Substitutions in a Helical Minibinder Modelled against the Flagellar Protein FliS

A tyrosine flanked by arginines and glutamates is the most distinctive feature of the site studied here, a largely helical face of the flagellar biosynthesis protein FliS from Aequoribacter fuscus. FliS proteins are known as chaperones of flagellin. Beside the tyrosine run leucines and a threonine, and farther along lie a tryptophan and a second tyrosine. The binder was a 70-residue minibinder with three helices. Structures and outcomes alike were computed, the outcomes read from a model's scoring of the interface, and nothing was measured.

Target sequence: MLFKEVTSFLNTWDYHRSNRDIAGKVECVNKAIQILLGLKECLDTDAGGSLAETLSELYDYCIRIIIRANAQNDEQRMREVLFIISELNLAWETIPPSYHNFRSVKS

Starting design: SDIEELASILSKLKKMLKDSGDDEVKELLEKAEKVLEDPDEPDAMSKMIKLIVKMMKIAIPEEAEAAENN

Computed backbone of the complex, before any changes:
């Protein structure tokens, strides 16, 4: 799931939250975390240097915020962190492929 | 703590953007330093992450352009 669909995620997560469907809530969160882990794997911190390393650390932080917001049923914080991830991913997509998957494509 | 992790990220951003000369970058860094002076405020974490995001959105294209030009 691409984070371009933040609104769709928020509606689904909120639906499960409102219906006290814990399993559905957790499933949404797990999908979001898998996307973030995928974004981190696309970062080549050895070749991308300090910028890639910094973005990777920021993604790690965002994962923790998602987990906390889900546990606390904090819709506003969930909305904020998902929007932040969306903006970071958009900025990252506008750079040359050499910063993205240079090493993984070549291996 | 979370605020300490964000402070570490901020330190890395300061190094990357130190020579920018961009007034917006300088203002963002000053605001982030002020947030660290009072980390116990209820919205300190939200303010810090938003400032870091803005700085990342500047740093990402600048680093890509510098690398491509060389």
């Amino acid at each position: 799931m691409l984070f371009k669909e933040v609104t769709s995620f928020l509606n689904t997560w909120d639906y499960h939250r409102s219906n006290r469907d814990i399993a559905g809530k957790v499933e949404c969160v797990n999908k979001a975390i898998q996307i973030l882990l995928g974004l981190k794997e696309c970062l080549d911190t050895d070749a991308g240097g300090s910028l890639a390393e910094t973005l990777s650390e920021l993604y790690d932080y965002c994962i923790r915020i998602i987990i906390r917001a889900n546990a606390q049923n904090d819709e506003q914080r969930m909305r904020e962190v998902l929007f932040i991830i969306s903006e970071l991913n958009l900025a990252w997509e506008t750079i040359p492929p050499s910063y993205h998957n240079f090493r993984s494509v070549k291996s | 703590s979370d605020i300490e992790e964000l402070a570490s990220i901020l330190s890395k951003l300061k190094k990357m953007l130190k020579d920018s000369g961009d007034d917006e970058v300088k203002e963002l860094l000053e605001k982030a330093e002020k947030v660290l002076e009072d980390p116990d405020e209820p919205d300190a974490m939200s303010k810090m992450i938003k400032l870091i995001v803005k700085m990342m959105k500047i740093a990402i294209p600048e680093e890509a352009e510098a690398a491509e030009n060389n």

In the starting model, helices 1 and 3 of the binder lay against the target. From helix 1, Asp2 and Glu5 formed salt bridges with the target's Arg68 and Arg64, Leu6 packed on its Tyr61, and Lys12 paired with its Glu53 and Glu57. From helix 3, Ile49, Ile52, Val53, Met56 and Ile60 covered a nonpolar strip running from the target's Tyr61 and Leu58 to its Trp92. Each mutant below was made from the best design so far and compared with it.

The first mutant carried I52S, and it ranked far worse, so the starting design was kept. Ile52, in helix 3, had packed on the target's Leu58. With serine there, the model no longer placed the complex with confidence. A small polar side chain probably could not replace the nonpolar contact with leucine.

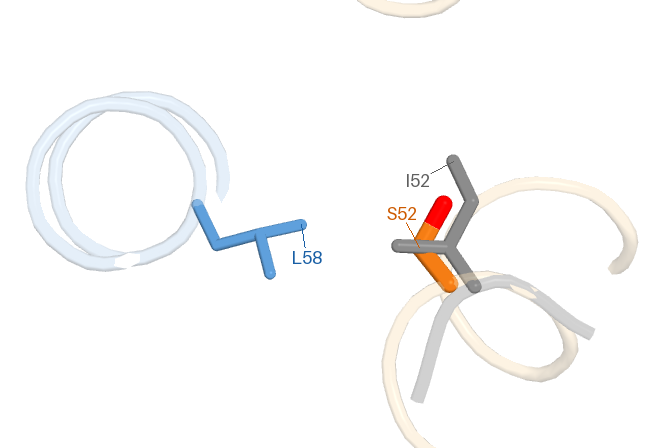
Close-up of I52S, with the old side chain in gray, the new one in orange and the target's Leu58 in blue. Dashes in these pictures mark polar contacts in a single prediction; some don't hold up in repeat predictions, and the text doesn't count them.

L13G+A64S was also predicted to be a far poorer binder and was not carried forward. Leu13 in helix 1 had packed on the target's Thr54, and Ala64 in helix 3 on its Ile95. Neither contact could be read in the mutant, whose pose was uncertain. Both substitutions cut back nonpolar surface, which may have contributed, but their effects cannot be separated.

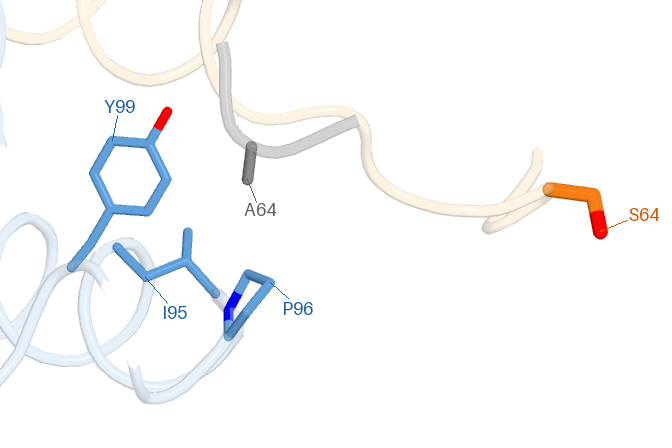
Close-up of A64S laid onto the earlier design's pose, with the target's Ile95, Pro96 and Tyr99.

The next mutant, E5T, scored above the best design so far and replaced it. In helix 1, Glu5 had formed a salt bridge with the target's Arg64; Thr5 kept that partner through a hydrogen bond instead. Nearby, the binder's Ser8 gained a hydrogen bond with the target's Glu57. The contacts do not show plainly why losing a charge pair should help, though the new bond at Ser8 may have played a part.

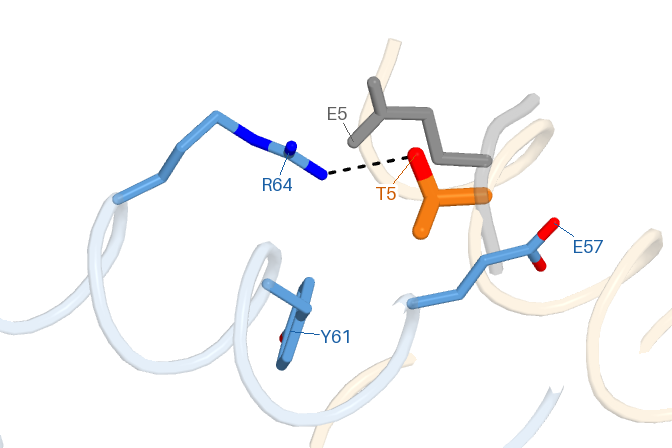
Close-up of E5T, with the target's Glu57, Tyr61 and Arg64.

With S8R+M45H+K50R, the mutant was more likely to bind, by the model, and all of its substitutions were carried forward. Arg8, in helix 1, exchanged serine's hydrogen bond with the target's Glu57 for a salt bridge. At the start of helix 3, Met45 had only grazed the target's Tyr61, whereas His45 formed hydrogen bonds with its Tyr61, Arg77 and Glu80. Position 50 went from a glancing touch on Glu80 to no steady contact. The polar and charged surroundings probably suited Arg8 and His45, but the gain belongs to the set.

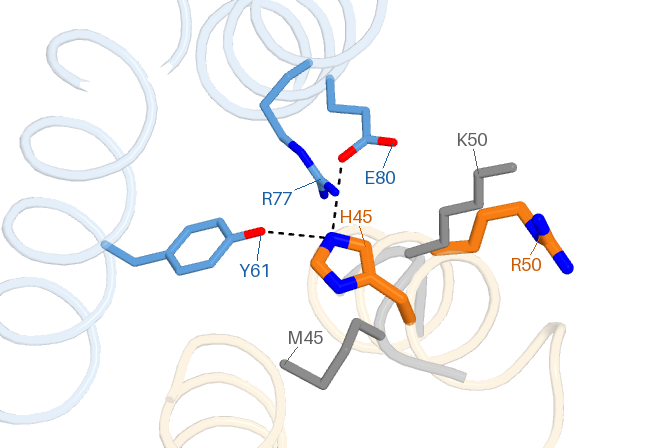
Close-up of M45H and K50R, with the target's Tyr61, Arg77 and Glu80.

R50L+E63H+E68A followed, all in helix 3, and this mutant too ranked better and became the best design so far. Leu50 brushed the target's Phe83, where Arg50 had held no steady contact. His63 packed on the target's Leu51 just as Glu63 had. Ala68 kept its packing on the target's Tyr99 but gave up glutamate's hydrogen bond with it. Less negative charge beside these mostly nonpolar residues may have helped, though no single substitution can be credited.

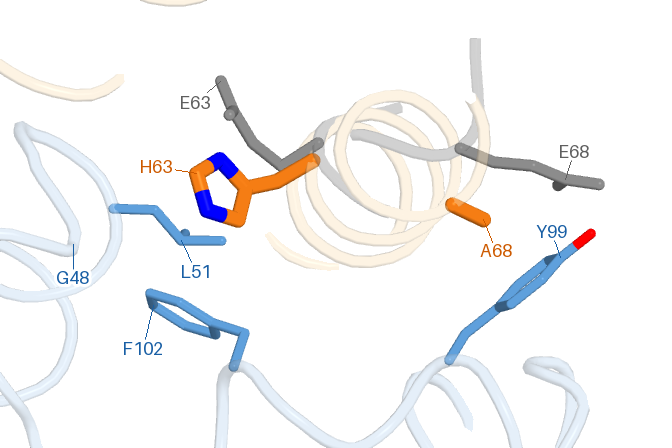
Close-up of E63H and E68A, with the target's Gly48, Leu51, Tyr99 and Phe102.

Helix 2 was altered in D23P+E27R, a mutant that scored level with the best design so far and was not carried forward. Neither position had a steady target contact before or after. That distance from the target probably explains why even a reversal of charge at position 27 left the prediction unmoved.

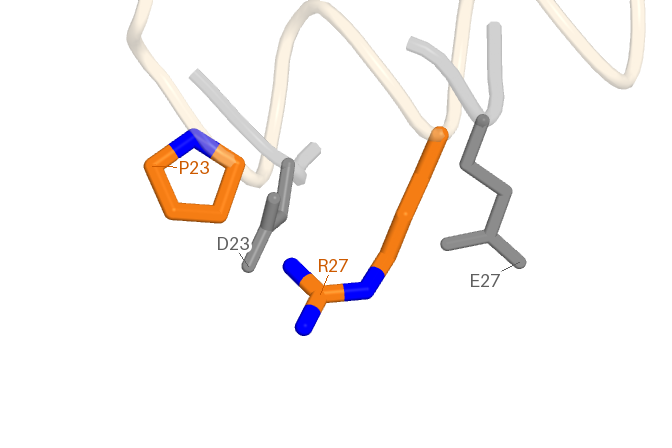
Close-up of D23P and E27R, with no target residue close enough to be drawn.

D2K+R8S+I60F ranked far worse, and the best design so far stood. In helix 1, Asp2 had formed salt bridges with the target's Arg64, Arg68 and Arg77, and Arg8 had one with its Glu57. Ile60, in helix 3, had packed on the target's Leu51, Ala91 and Trp92. The mutant had no reliable pose from which to read new contacts. Lysine at position 2 would set positive charge against arginines, a likely cost, but the other substitutions may share the blame.

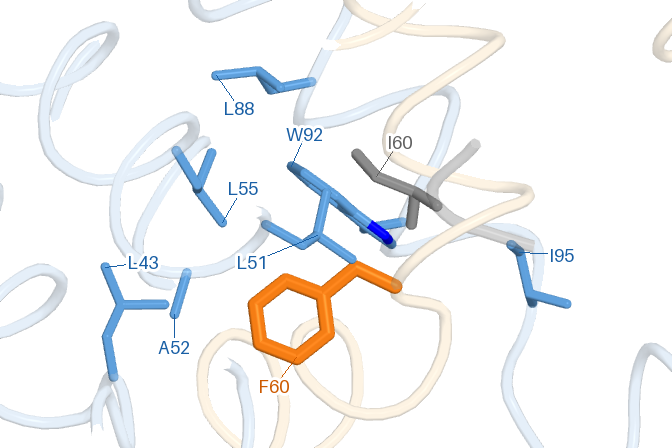
Close-up of I60F, with the target's Leu43, Leu51, Ala52, Leu55, Leu88, Trp92 and Ile95.

Another triple mutant, D2V+I52T+V53Y, was far less likely to bind, by the model, and was set aside. Valine removed Asp2's charge opposite the target's arginines. Ile52 had packed on the target's Leu58, and Val53 on its Phe83, Ile84 and Glu87. Again the complex was not placed with confidence. Threonine, like serine in the first mutant, put a polar group at position 52, which may have weakened the nonpolar contact; the shares of the other two remain unknown.

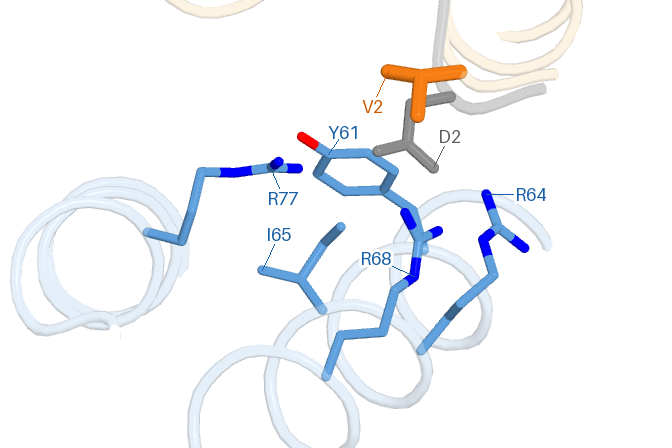
Close-up of D2V laid onto the earlier design's pose, with the target's Tyr61, Arg64, Ile65, Arg68 and Arg77.

K12N+L13Q+A68V ranked worse and was not kept. In helix 1, Lys12 had formed salt bridges with the target's Glu53 and Glu57, while Asn12 held only a hydrogen bond with Glu57. Gln13 merely grazed the target's Thr54, on which Leu13 had packed. In helix 3, Val68 still packed on the target's Tyr99, as alanine had. The loss of positive charge opposite glutamates is a plausible cause, though not an isolated one. Elsewhere, the binder's Met56 shifted from the target's Leu51 to its Thr54, and Ile60 lost Leu51.

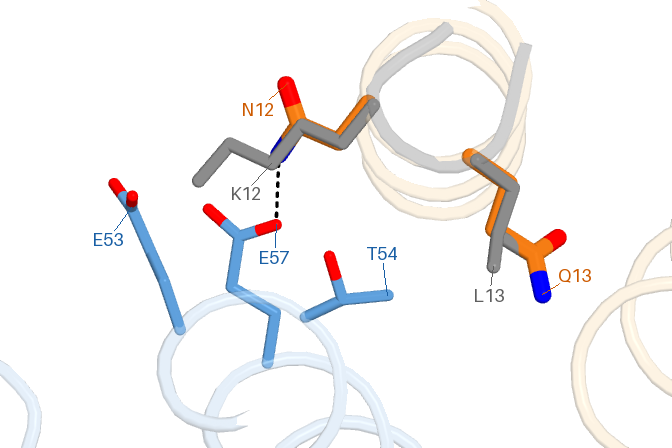
Close-up of K12N and L13Q, with the target's Glu53, Thr54 and Glu57.

In M16I+S46D, helix 1 and helix 3 each received one substitution; the mutant was a better predicted binder, and both were carried forward. Met16 had packed on the target's Ser50, Leu51 and Thr54, and Ile16 kept the first two. Asp46, like Ser46, had no steady target contact. Lys12 now packed on Thr54 and Ala59 on Leu51. Met56 and Ile60 shifted as they had in the preceding, poorer mutant, so that shift does not account for the gain. Isoleucine evidently preserved a nonpolar contact, but the cause of the improvement is unclear.

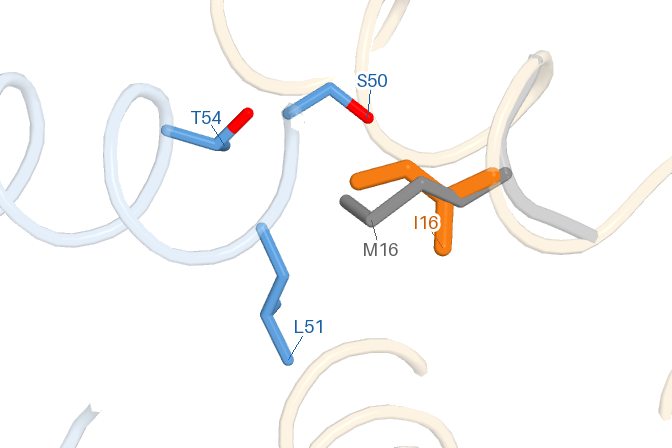
Close-up of M16I, with the target's Ser50, Leu51 and Thr54.

A67Q, near the end of helix 3, ranked about the same and was not adopted. Ala67 had no steady target contact in the best design so far, and Gln67 only skimmed the target's Phe102. So slight a contact would be expected to change little.

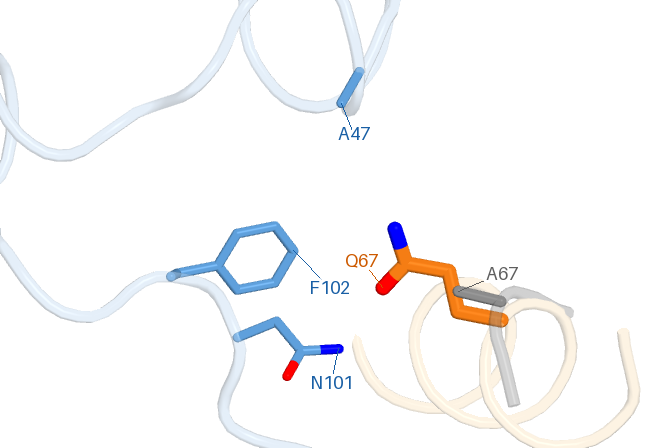
Close-up of A67Q, with the target's Ala47, Asn101 and Phe102.

No real change came from K34E+E62Q, and the best design so far was retained. Lys34 in helix 2 and Glu62 in helix 3 had no steady target contact, and neither did their replacements. The binder's His63 additionally packed on the target's Gly48, without a visible benefit to the ranking. Altering charge away from the target probably mattered little.

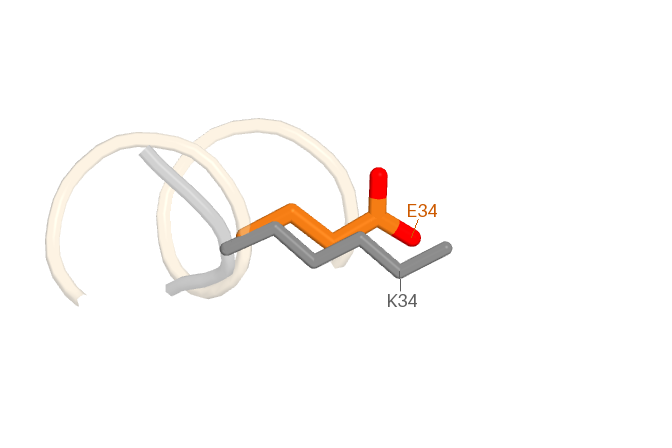
Close-up of K34E, with no target residue close enough to be drawn.

L28K+M55L+A67Q likewise scored about even with the best design so far, which remained in place. Position 28 lies in helix 2, and positions 55 and 67 in helix 3. None made a steady target contact before or after, which fits the flat result.

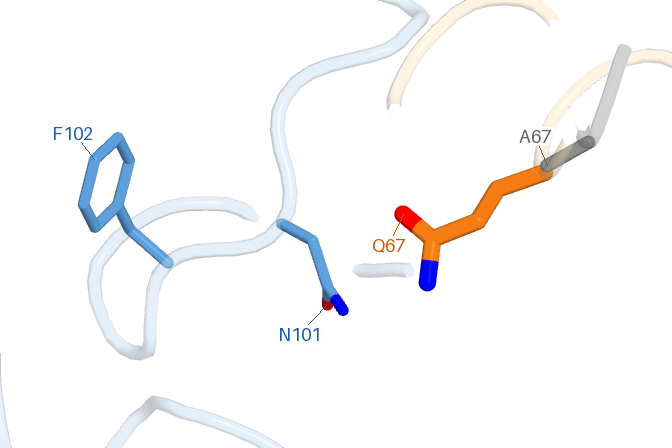
Close-up of A67Q in the mutant L28K+M55L+A67Q, with the target's Asn101 and Phe102.

When A67Q was paired with K31E in helix 2, the mutant was, by the model, about as likely to bind as before, and it was not carried forward. Position 31 stayed clear of the target. Gln67 this time packed on the target's Phe102, and His63 on its Gly48, yet neither added contact was matched by a better ranking.

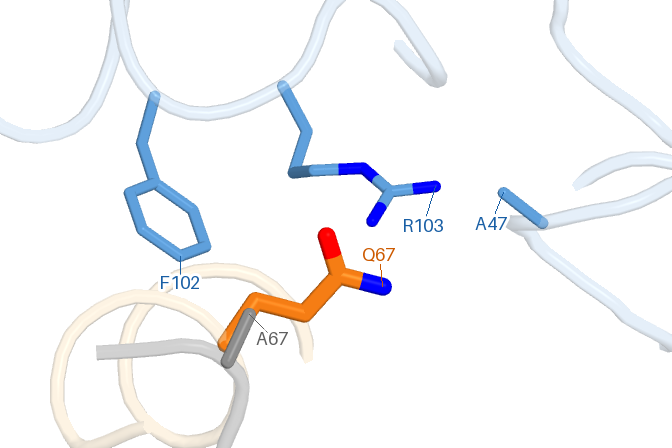
Close-up of A67Q in the mutant K31E+A67Q, with the target's Ala47, Phe102 and Arg103.

D38N+I49V+L51A ranked worse and was dropped. Val49, in helix 3, still packed on the target's Glu80, Phe83 and Ile84 but lost its Tyr61, perhaps because valine is smaller than isoleucine. Position 38, in the loop before helix 3, and the binder's position 51 had no steady target contact in either design. Farther off, Lys12 lost its salt bridge with the target's Glu57, and Ile52 its packing on Leu58. Which substitution caused the decline cannot be told.

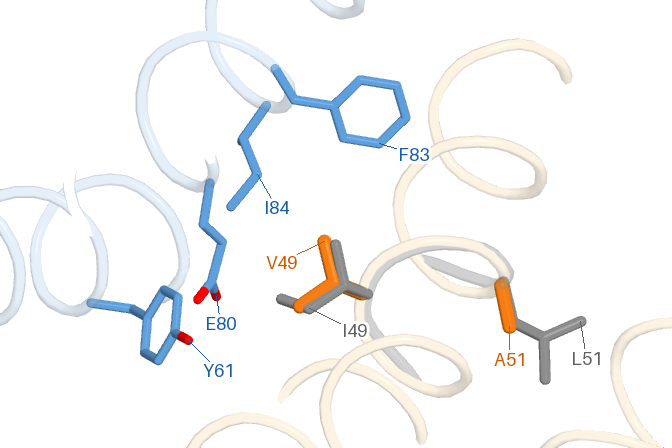
Close-up of I49V and L51A, with the target's Tyr61, Glu80, Phe83 and Ile84.

D22K, in the loop between helices 1 and 2, left the ranking essentially unchanged and was not adopted. Neither aspartate nor lysine made a steady target contact, so reversing the charge there probably had little to act on.

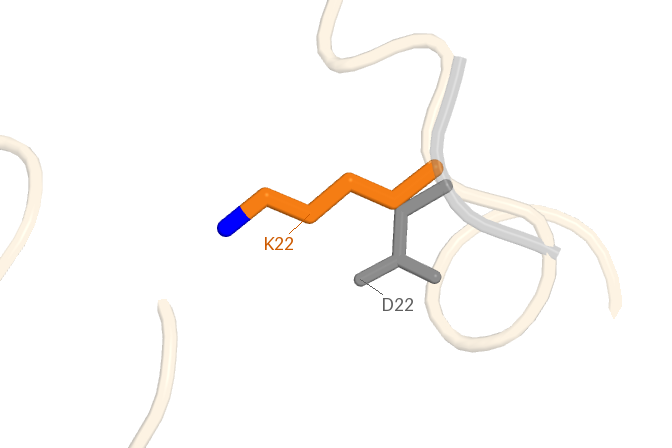
Close-up of D22K, with no target residue close enough to be drawn.

The best design overall was therefore the one carrying E5T+S8R+M45H+K50L+E63H+E68A+M16I+S46D relative to the start. It ranked far better than the starting design, and its interface was predicted with confidence.

Final design: SDIETLARILSKLKKILKDSGDDEVKELLEKAEKVLEDPDEPDAHDKMILLIVKMMKIAIPEHAEAAANN

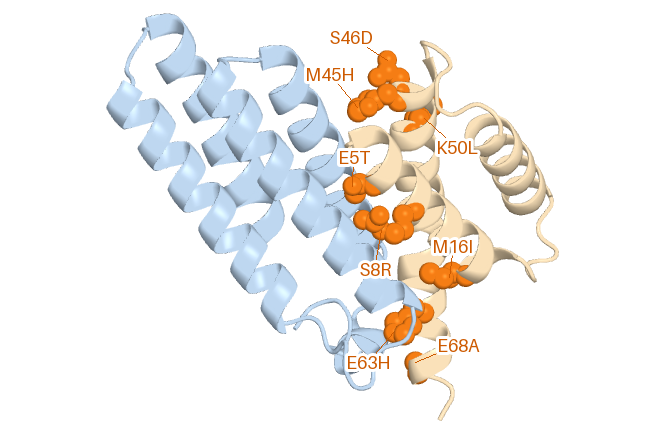
The whole final complex, with the target in pale blue, the binder in pale orange and the side chains that differ from the start as orange spheres.

Taken together, the predictions favor a binder that meets this target with two helices of different character. Helix 1 needs charge matched to the target: Asp2 facing Arg68 and Arg77, and Arg8 and Lys12 facing Glu57, with Lys12 also reaching Glu53. Thr5 served well beside Arg64. Leu6, Ile9, Leu13 and Ile16 supply nonpolar contact between these polar positions. In helix 3, His45 suits the mixed surroundings of Tyr61 and Glu80, while Ile49, Ile52, Val53, Met56 and Ile60 cover the nonpolar strip. The clearest warning concerns position 52, where serine alone was predicted to be very costly. Lysine or valine at position 2, glycine or glutamine at 13, tyrosine at 53 and phenylalanine at 60 are also best avoided, with less certainty, because each was tried only in company. Position 67 accepted glutamine and position 22 lysine without predicted gain or loss, and the tested changes in helix 2 were similarly neutral, so effort is better spent on the side chains that face the target.